The target is a DUF1822 family protein from an unclassified Richelia, possibly a single domain of it.

Target sequence: MLETNSEQSQKTSFTIPLGTKAHELARKCSQAVCNTGKDRNKVERVYLNSLAVYAVDFYFKFLGFETELKESNSQDKLMLQFLIEADLPVKNIGRFECISVEENTDNCEISPEVSFDRIGYIIVELSASQREAVILGFTKTYKPSFNLNQLHSVDDLIDYLTDKEEEFAAKNIP

Starting nanobody, numbered sequentially along the chain: QVQLVESGGGLVQAEGSLRLSCLVSGDISIFNNAGWYRQAPGKQREFVARIFVFGKTRYADSVRGRFTISKDNSKKTLYLQMGSLQPEDTAVYYCRLSNGGEYWGQGTQVTVSS

Every structure and outcome here is a computed prediction, and none rests on a binding measurement.

The first mutant carries G101K in the binder's CDR3, where Gly101 only grazes the target's Glu66. The predicted verdict is that the change stabilizes binding, and G101K joins the running best. Lys101 makes no persistent contact with the target. Elsewhere, the binder's Asn33 settles against target Gly64 and its Arg50 gains a salt bridge to Glu166, while its Arg58 stops packing on Asp159. Added positive charge may suit this acidic surface, but no direct contact of the lysine explains the gain.

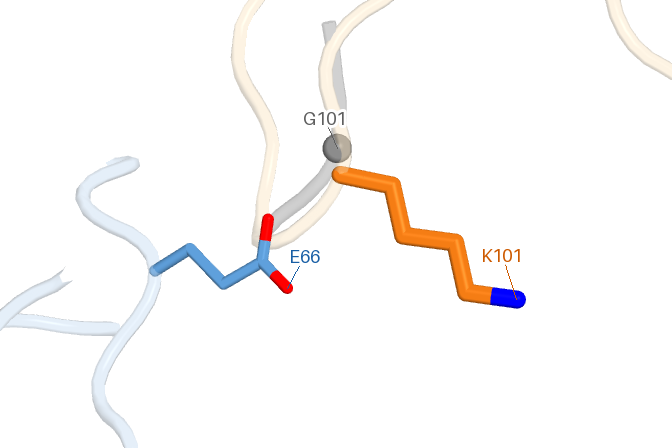
G101K beside target Glu66, with the old side chain in gray, the new one in orange and target residues in blue. These views use one predicted model apiece and draw its polar contacts as dashes; a bond that most other predictions lack is treated as absent in the text.

N33T changes a CDR1 asparagine that hydrogen-bonds to the backbone of target Leu63 and rests against Gly64. For binding to the target, the mutation is predicted to be strongly detrimental. No reliable bound arrangement emerges. Leu63 ends a target helix, where backbone carbonyls are typically free to accept hydrogen bonds, and threonine's shorter, branched side chain probably cannot reach as the amide does.

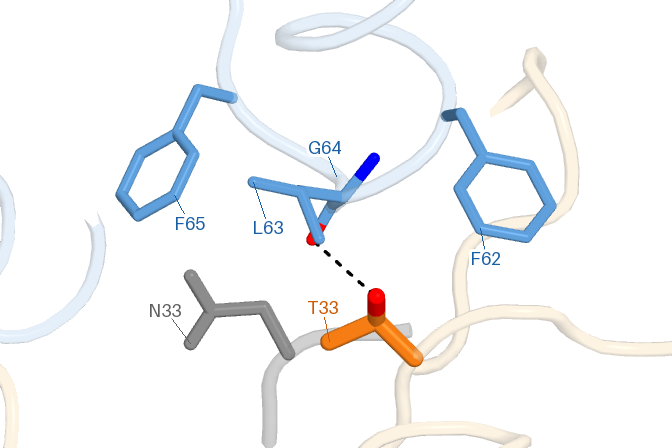
N33T with target Phe62, Leu63, Gly64 and Phe65.

N99L replaces a CDR3 asparagine that only brushes target Gly64. The short version: much worse predicted binding. The mutant cannot be placed on the target with confidence. So faint an original contact does not explain the loss, although Asn99 may help to shape its own loop.

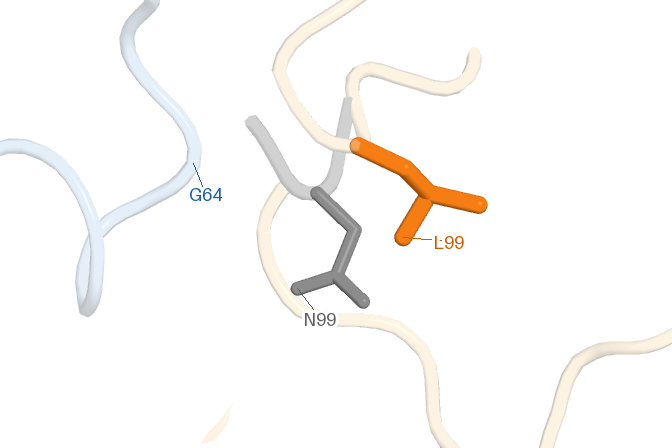
N99L near target Gly64.

N33L returns to the binder asparagine that bonds to the target's Leu63 backbone and lies on Gly64. With leucine there, the modelled complex appears far less stable than the running best. Again, no dependable binding geometry is found. Leucine is close to asparagine in shape but its side chain cannot hydrogen-bond, which suggests that filling the space is not enough.

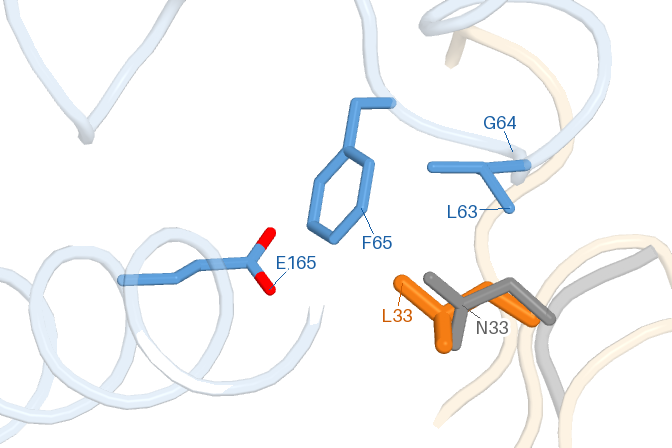
N33L with target Leu63, Gly64, Phe65 and Glu165.

R58S shortens a CDR2 arginine that forms salt bridges with target Asp159 and Asp163 and packs against Thr162. The computed verdict is destabilizing for binding. Ser58 makes only glancing contact with Thr162 and Glu166. It gives up both the charge pairing and the packing, apparently with nothing to replace either.

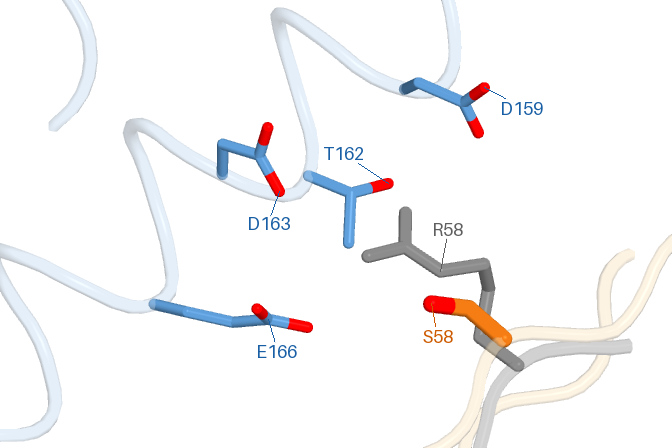
R58S with target Asp159, Thr162, Asp163 and Glu166.

R96N alters the CDR3 arginine that pairs with target Glu165. The predicted effect on binding is severely detrimental. The mutant yields no convincing complex. Asparagine is short and neutral, so it probably leaves the glutamate's carboxylate without a partner that it needs.

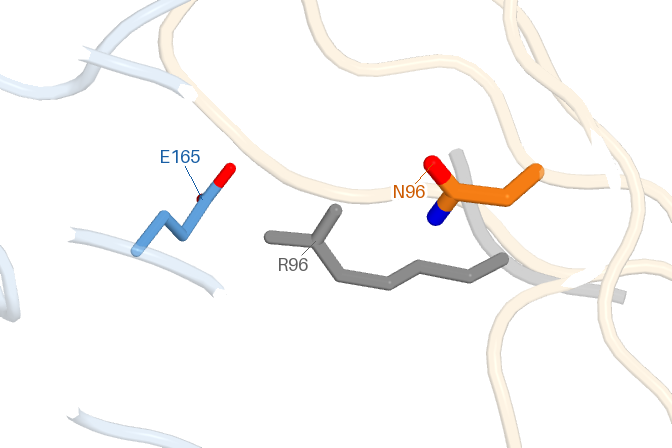
R96N opposite target Glu165.

N99Y puts an aromatic ring in place of the binder's Asn99, with its faint touch on target Gly64. In brief, binding is expected to be much worse. No trustworthy pose is obtained, and the contacts again offer little explanation. Leucine and tyrosine might both crowd the loop, or both lack asparagine's ease in adopting tight turns.

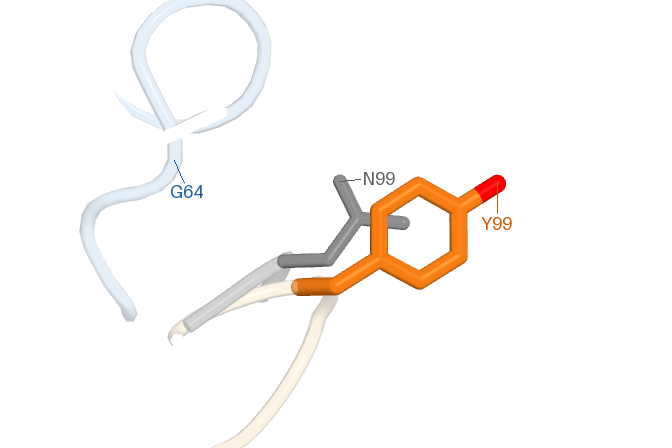
N99Y near target Gly64.

R58I revisits the binder's Arg58, which pairs with target Asp159 and Asp163 and leans on Thr162. Carrying this mutation, the predicted complex appears far more stable than the running best, and R58I is kept alongside G101K. Ile58 packs against Ile158, Asp159 and Thr162 on the target helix. The binder's Phe54 also gains contact with target Phe62, while Asn33 eases off Gly64. Exposed salt bridges often contribute little, because water competes for the charges. A compact hydrocarbon that covers the helix surface seems to be worth more here, and serine offered neither.

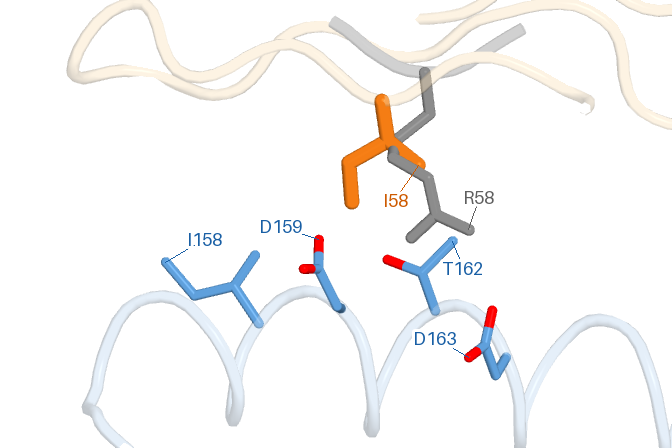
R58I with target Ile158, Asp159, Thr162 and Asp163.

F54I changes a CDR2 phenylalanine that, in the running best, lies against target Phe14 and Phe62. The verdict from the prediction is stabilizing for binding, so F54I is carried forward too. Ile54 packs on Phe62 and Leu63, and the binder's Asn33 regains its contact with Gly64. The smaller, branched side chain plausibly nests better against the end of this helix while keeping the contact hydrophobic.

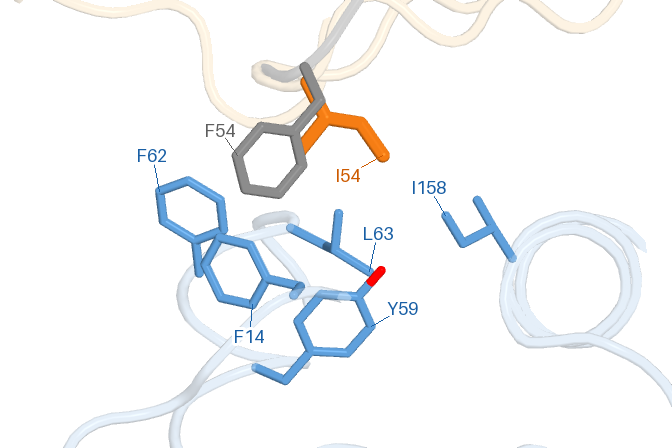
F54I with target Phe14, Tyr59, Phe62, Leu63 and Ile158.

F52W enlarges the CDR2 ring that sits on a hydrophobic patch formed by target Leu63, Phe65 and Ile158. For binding, the mutation is computed to be highly detrimental. Trp52 keeps those contacts, reaches Thr162 and hydrogen-bonds to the Leu63 backbone. However, the binder's Asn33 no longer packs on Gly64, nor its Arg50 on Thr162. The bulky indole seems to win its contacts by displacing neighbors, so touching more of the target need not mean fitting it better.

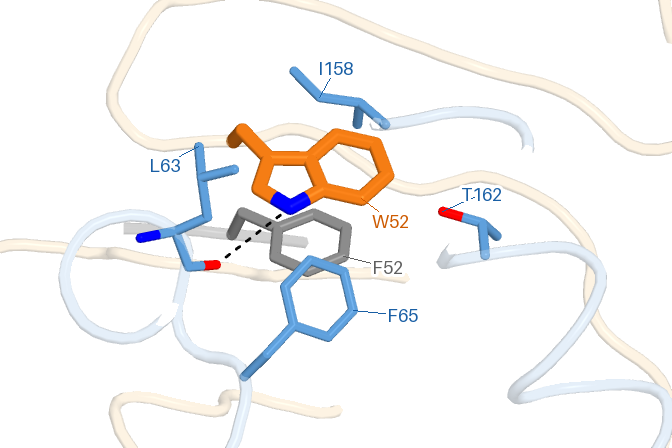
F52W with target Leu63, Phe65, Ile158 and Thr162.

I58T swaps the binder isoleucine that covers target Ile158, Asp159 and Thr162 for a smaller, polar residue with the same branching. The predicted upshot is much weaker binding. Thr58 only skims Asp159 and Thr162 and loses Ile158. Together with the serine mutant, this suggests that the position needs enough nonpolar bulk to reach the helix.

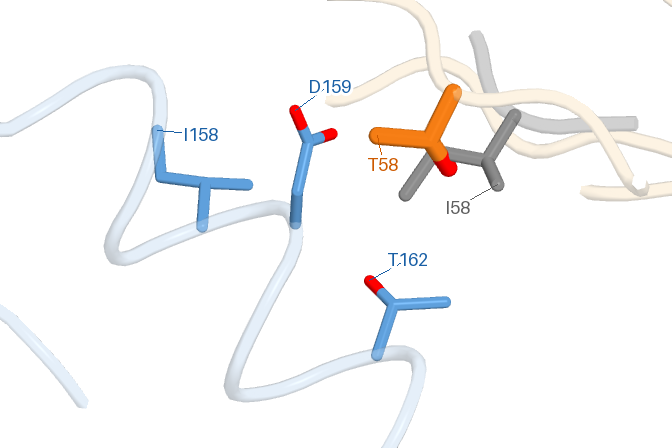
I58T with target Ile158, Asp159 and Thr162.

S98T adds a methyl group to a CDR3 serine that hydrogen-bonds to the backbone of target Gly64. With it, the modelled complex looks less stable than the running best. Thr98 retains the bond, but the binder's Gly100 loses its backbone-to-backbone hydrogen bond with Gly64, and Asn33 loses its packing there. The methyl probably crowds a spot where CDR1 and CDR3 converge on the target's loop.

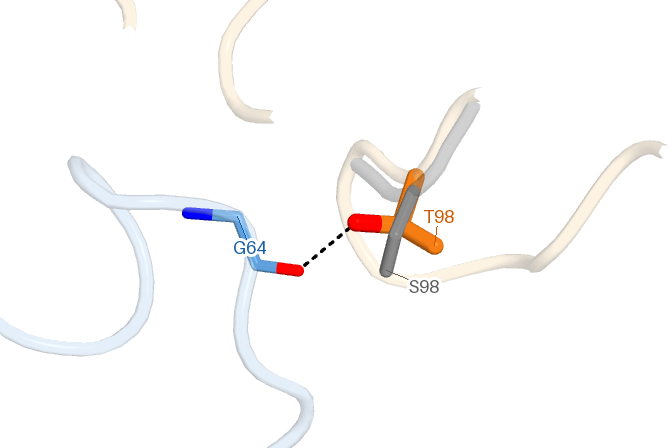
S98T beside target Gly64.

F52Y adds a hydroxyl to the binder ring resting on target Leu63, Phe65 and Ile158. The predicted verdict is about neutral for binding, and the running best keeps Phe52. Tyr52 preserves the packing and adds a hydrogen bond to Thr162. That bond may merely repay the cost of stripping water from the hydroxyl. The site seems to accept a small addition at the ring's tip, though not the broader indole.

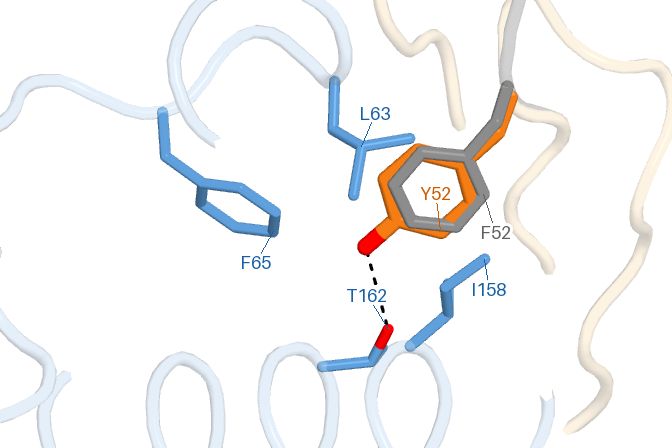
F52Y with target Leu63, Phe65, Ile158 and Thr162.

R50Y replaces the CDR2 arginine that lies along target Thr162 and forms salt bridges with Glu165 and Glu166. For binding to the target, it is expected to be very detrimental. No credible bound structure results. A rigid, neutral ring presumably can neither balance the glutamates nor follow the path of arginine's flexible chain.

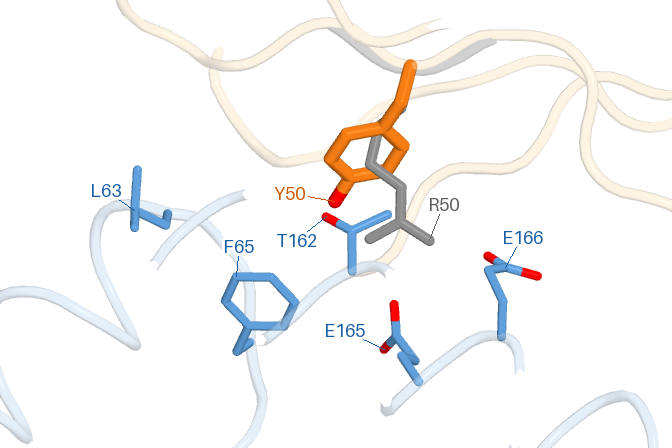
R50Y laid onto the earlier design's pose, with target Leu63, Phe65, Thr162, Glu165 and Glu166.

K56E reverses the charge of a CDR2 lysine that packs on target Asp155 and Ile158 and pairs with Asp155 and Asp159. The short version is that binding is predicted to be far worse. The prediction settles on no reliable complex. A glutamate would face the aspartates directly, probably turning attraction into repulsion.

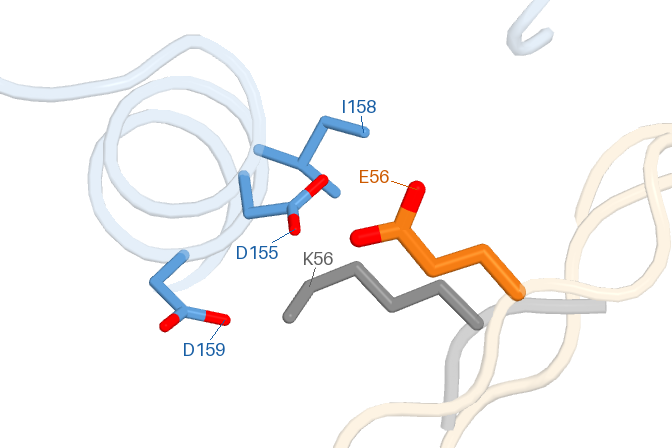
K56E with target Asp155, Ile158 and Asp159.

R50K keeps a positive charge at the binder position that touches target Thr162 and bridges Glu165 and Glu166. Carrying lysine, the computed complex appears less stable than the running best. Lys50 holds on to Thr162 and Glu165 but loses the salt bridge to Glu166. Charge seems to preserve the pose, which tyrosine did not, while arginine's broad guanidinium group is better able to span both glutamates.

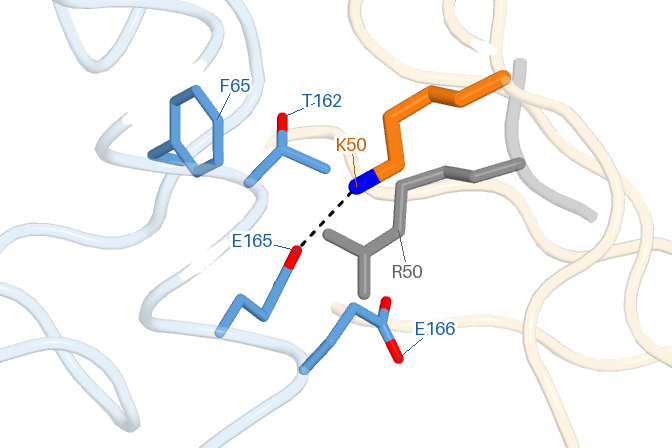
R50K with target Phe65, Thr162, Glu165 and Glu166.

N33T is now made on a running best that includes Ile54 and Ile58, where the binder's Asn33 still bonds to the target's Leu63 backbone and packs on Gly64. The predicted verdict is strongly destabilizing for binding. This time a pose is available, and Thr33 scarcely reaches either residue. The binder's Asn32 gains packing on Phe62, and its Arg50 trades packing on Thr162 for a hydrogen bond. Its Tyr37 stops packing on Glu166, and its Gly100 loses the backbone bond to Gly64. Such scattered changes suggest that Asn33 helps to seat the whole interface.

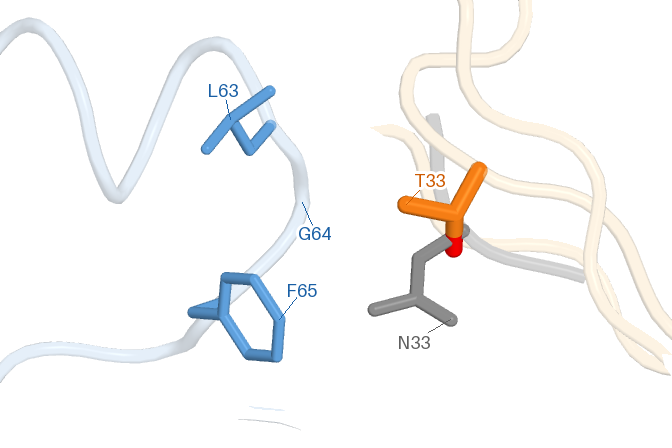
N33T with target Leu63, Gly64 and Phe65.

N33S tries a small, unbranched side chain in place of the same binder asparagine, with its hold on target Leu63 and Gly64. For binding, this is predicted to be heavily detrimental. Ser33 makes only marginal contact with those residues. The binder's Asn32 again gains packing on Phe62, while Arg50's packing on Thr162 and Gly100's bond to Gly64 are lost. Across the substitutions tried, the position seems to need both reach and a hydrogen-bond donor: serine and threonine lack the first, and leucine the second.

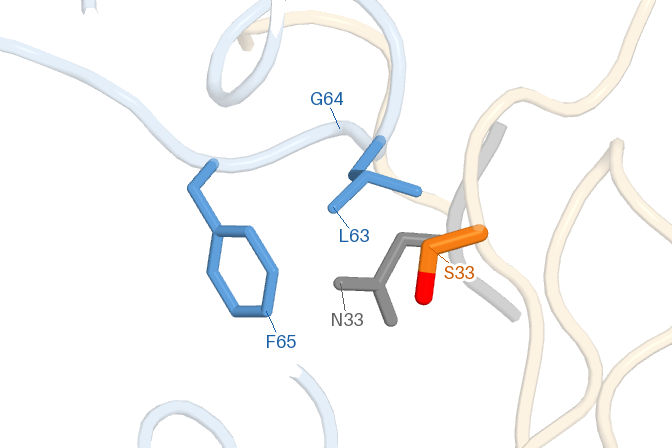
N33S with target Leu63, Gly64 and Phe65.

The best design overall carries G101K, R58I and F54I. It is predicted to bind far better than the starting nanobody, and its interface is modelled with confidence.

Final sequence: QVQLVESGGGLVQAEGSLRLSCLVSGDISIFNNAGWYRQAPGKQREFVARIFVIGKTIYADSVRGRFTISKDNSKKTLYLQMGSLQPEDTAVYYCRLSNGKEYWGQGTQVTVSS

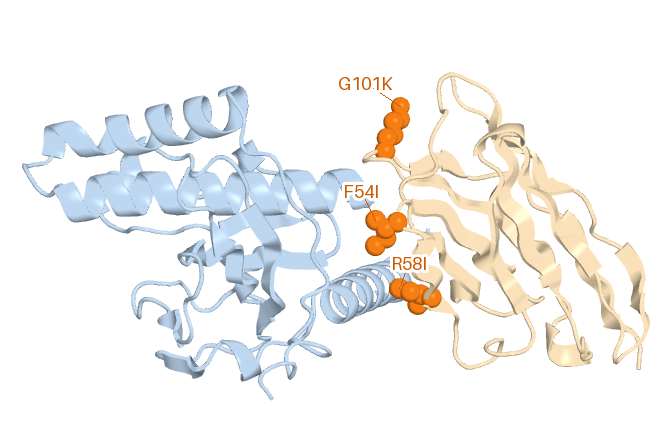
The whole final complex, with the target in pale blue, the binder in pale orange and the side chains that differ from the start as orange spheres.

The predictions favor a binder that grips the exposed target backbone from Phe62 to Gly64 with compact polar groups. Binder Asn32, Asn33, Ser98 and the Gly100 backbone supply these hydrogen bonds. Replacing Asn33 or enlarging Ser98 is disfavored, as is a large hydrophobic residue in place of Asn99.

On the hydrophobic surface around target Phe62, Leu63, Phe65 and Ile158, the predictions favor fit over size. That means phenylalanine or tyrosine at binder position 52 and isoleucine at 54 and 58, with Val53 alongside. Tryptophan at 52 and small polar residues at 58 are best avoided.

Along the target's acidic helix, they favor well-placed positive charge: binder Lys56 facing Asp155 and Asp159, Arg50 spanning Glu165 and Glu166, and Arg96 meeting Glu165. Removing the charge at 50 or 96, or reversing it at 56, is predicted to be very costly, whereas the salt bridges at 58 are profitably exchanged for close packing. Lys101 is favored without a steady contact of its own. The binder's framework residues Tyr37 and Phe47 on target Glu166, and Gln44 on Ile173, complete the modelled interface, though their preferences remain untested.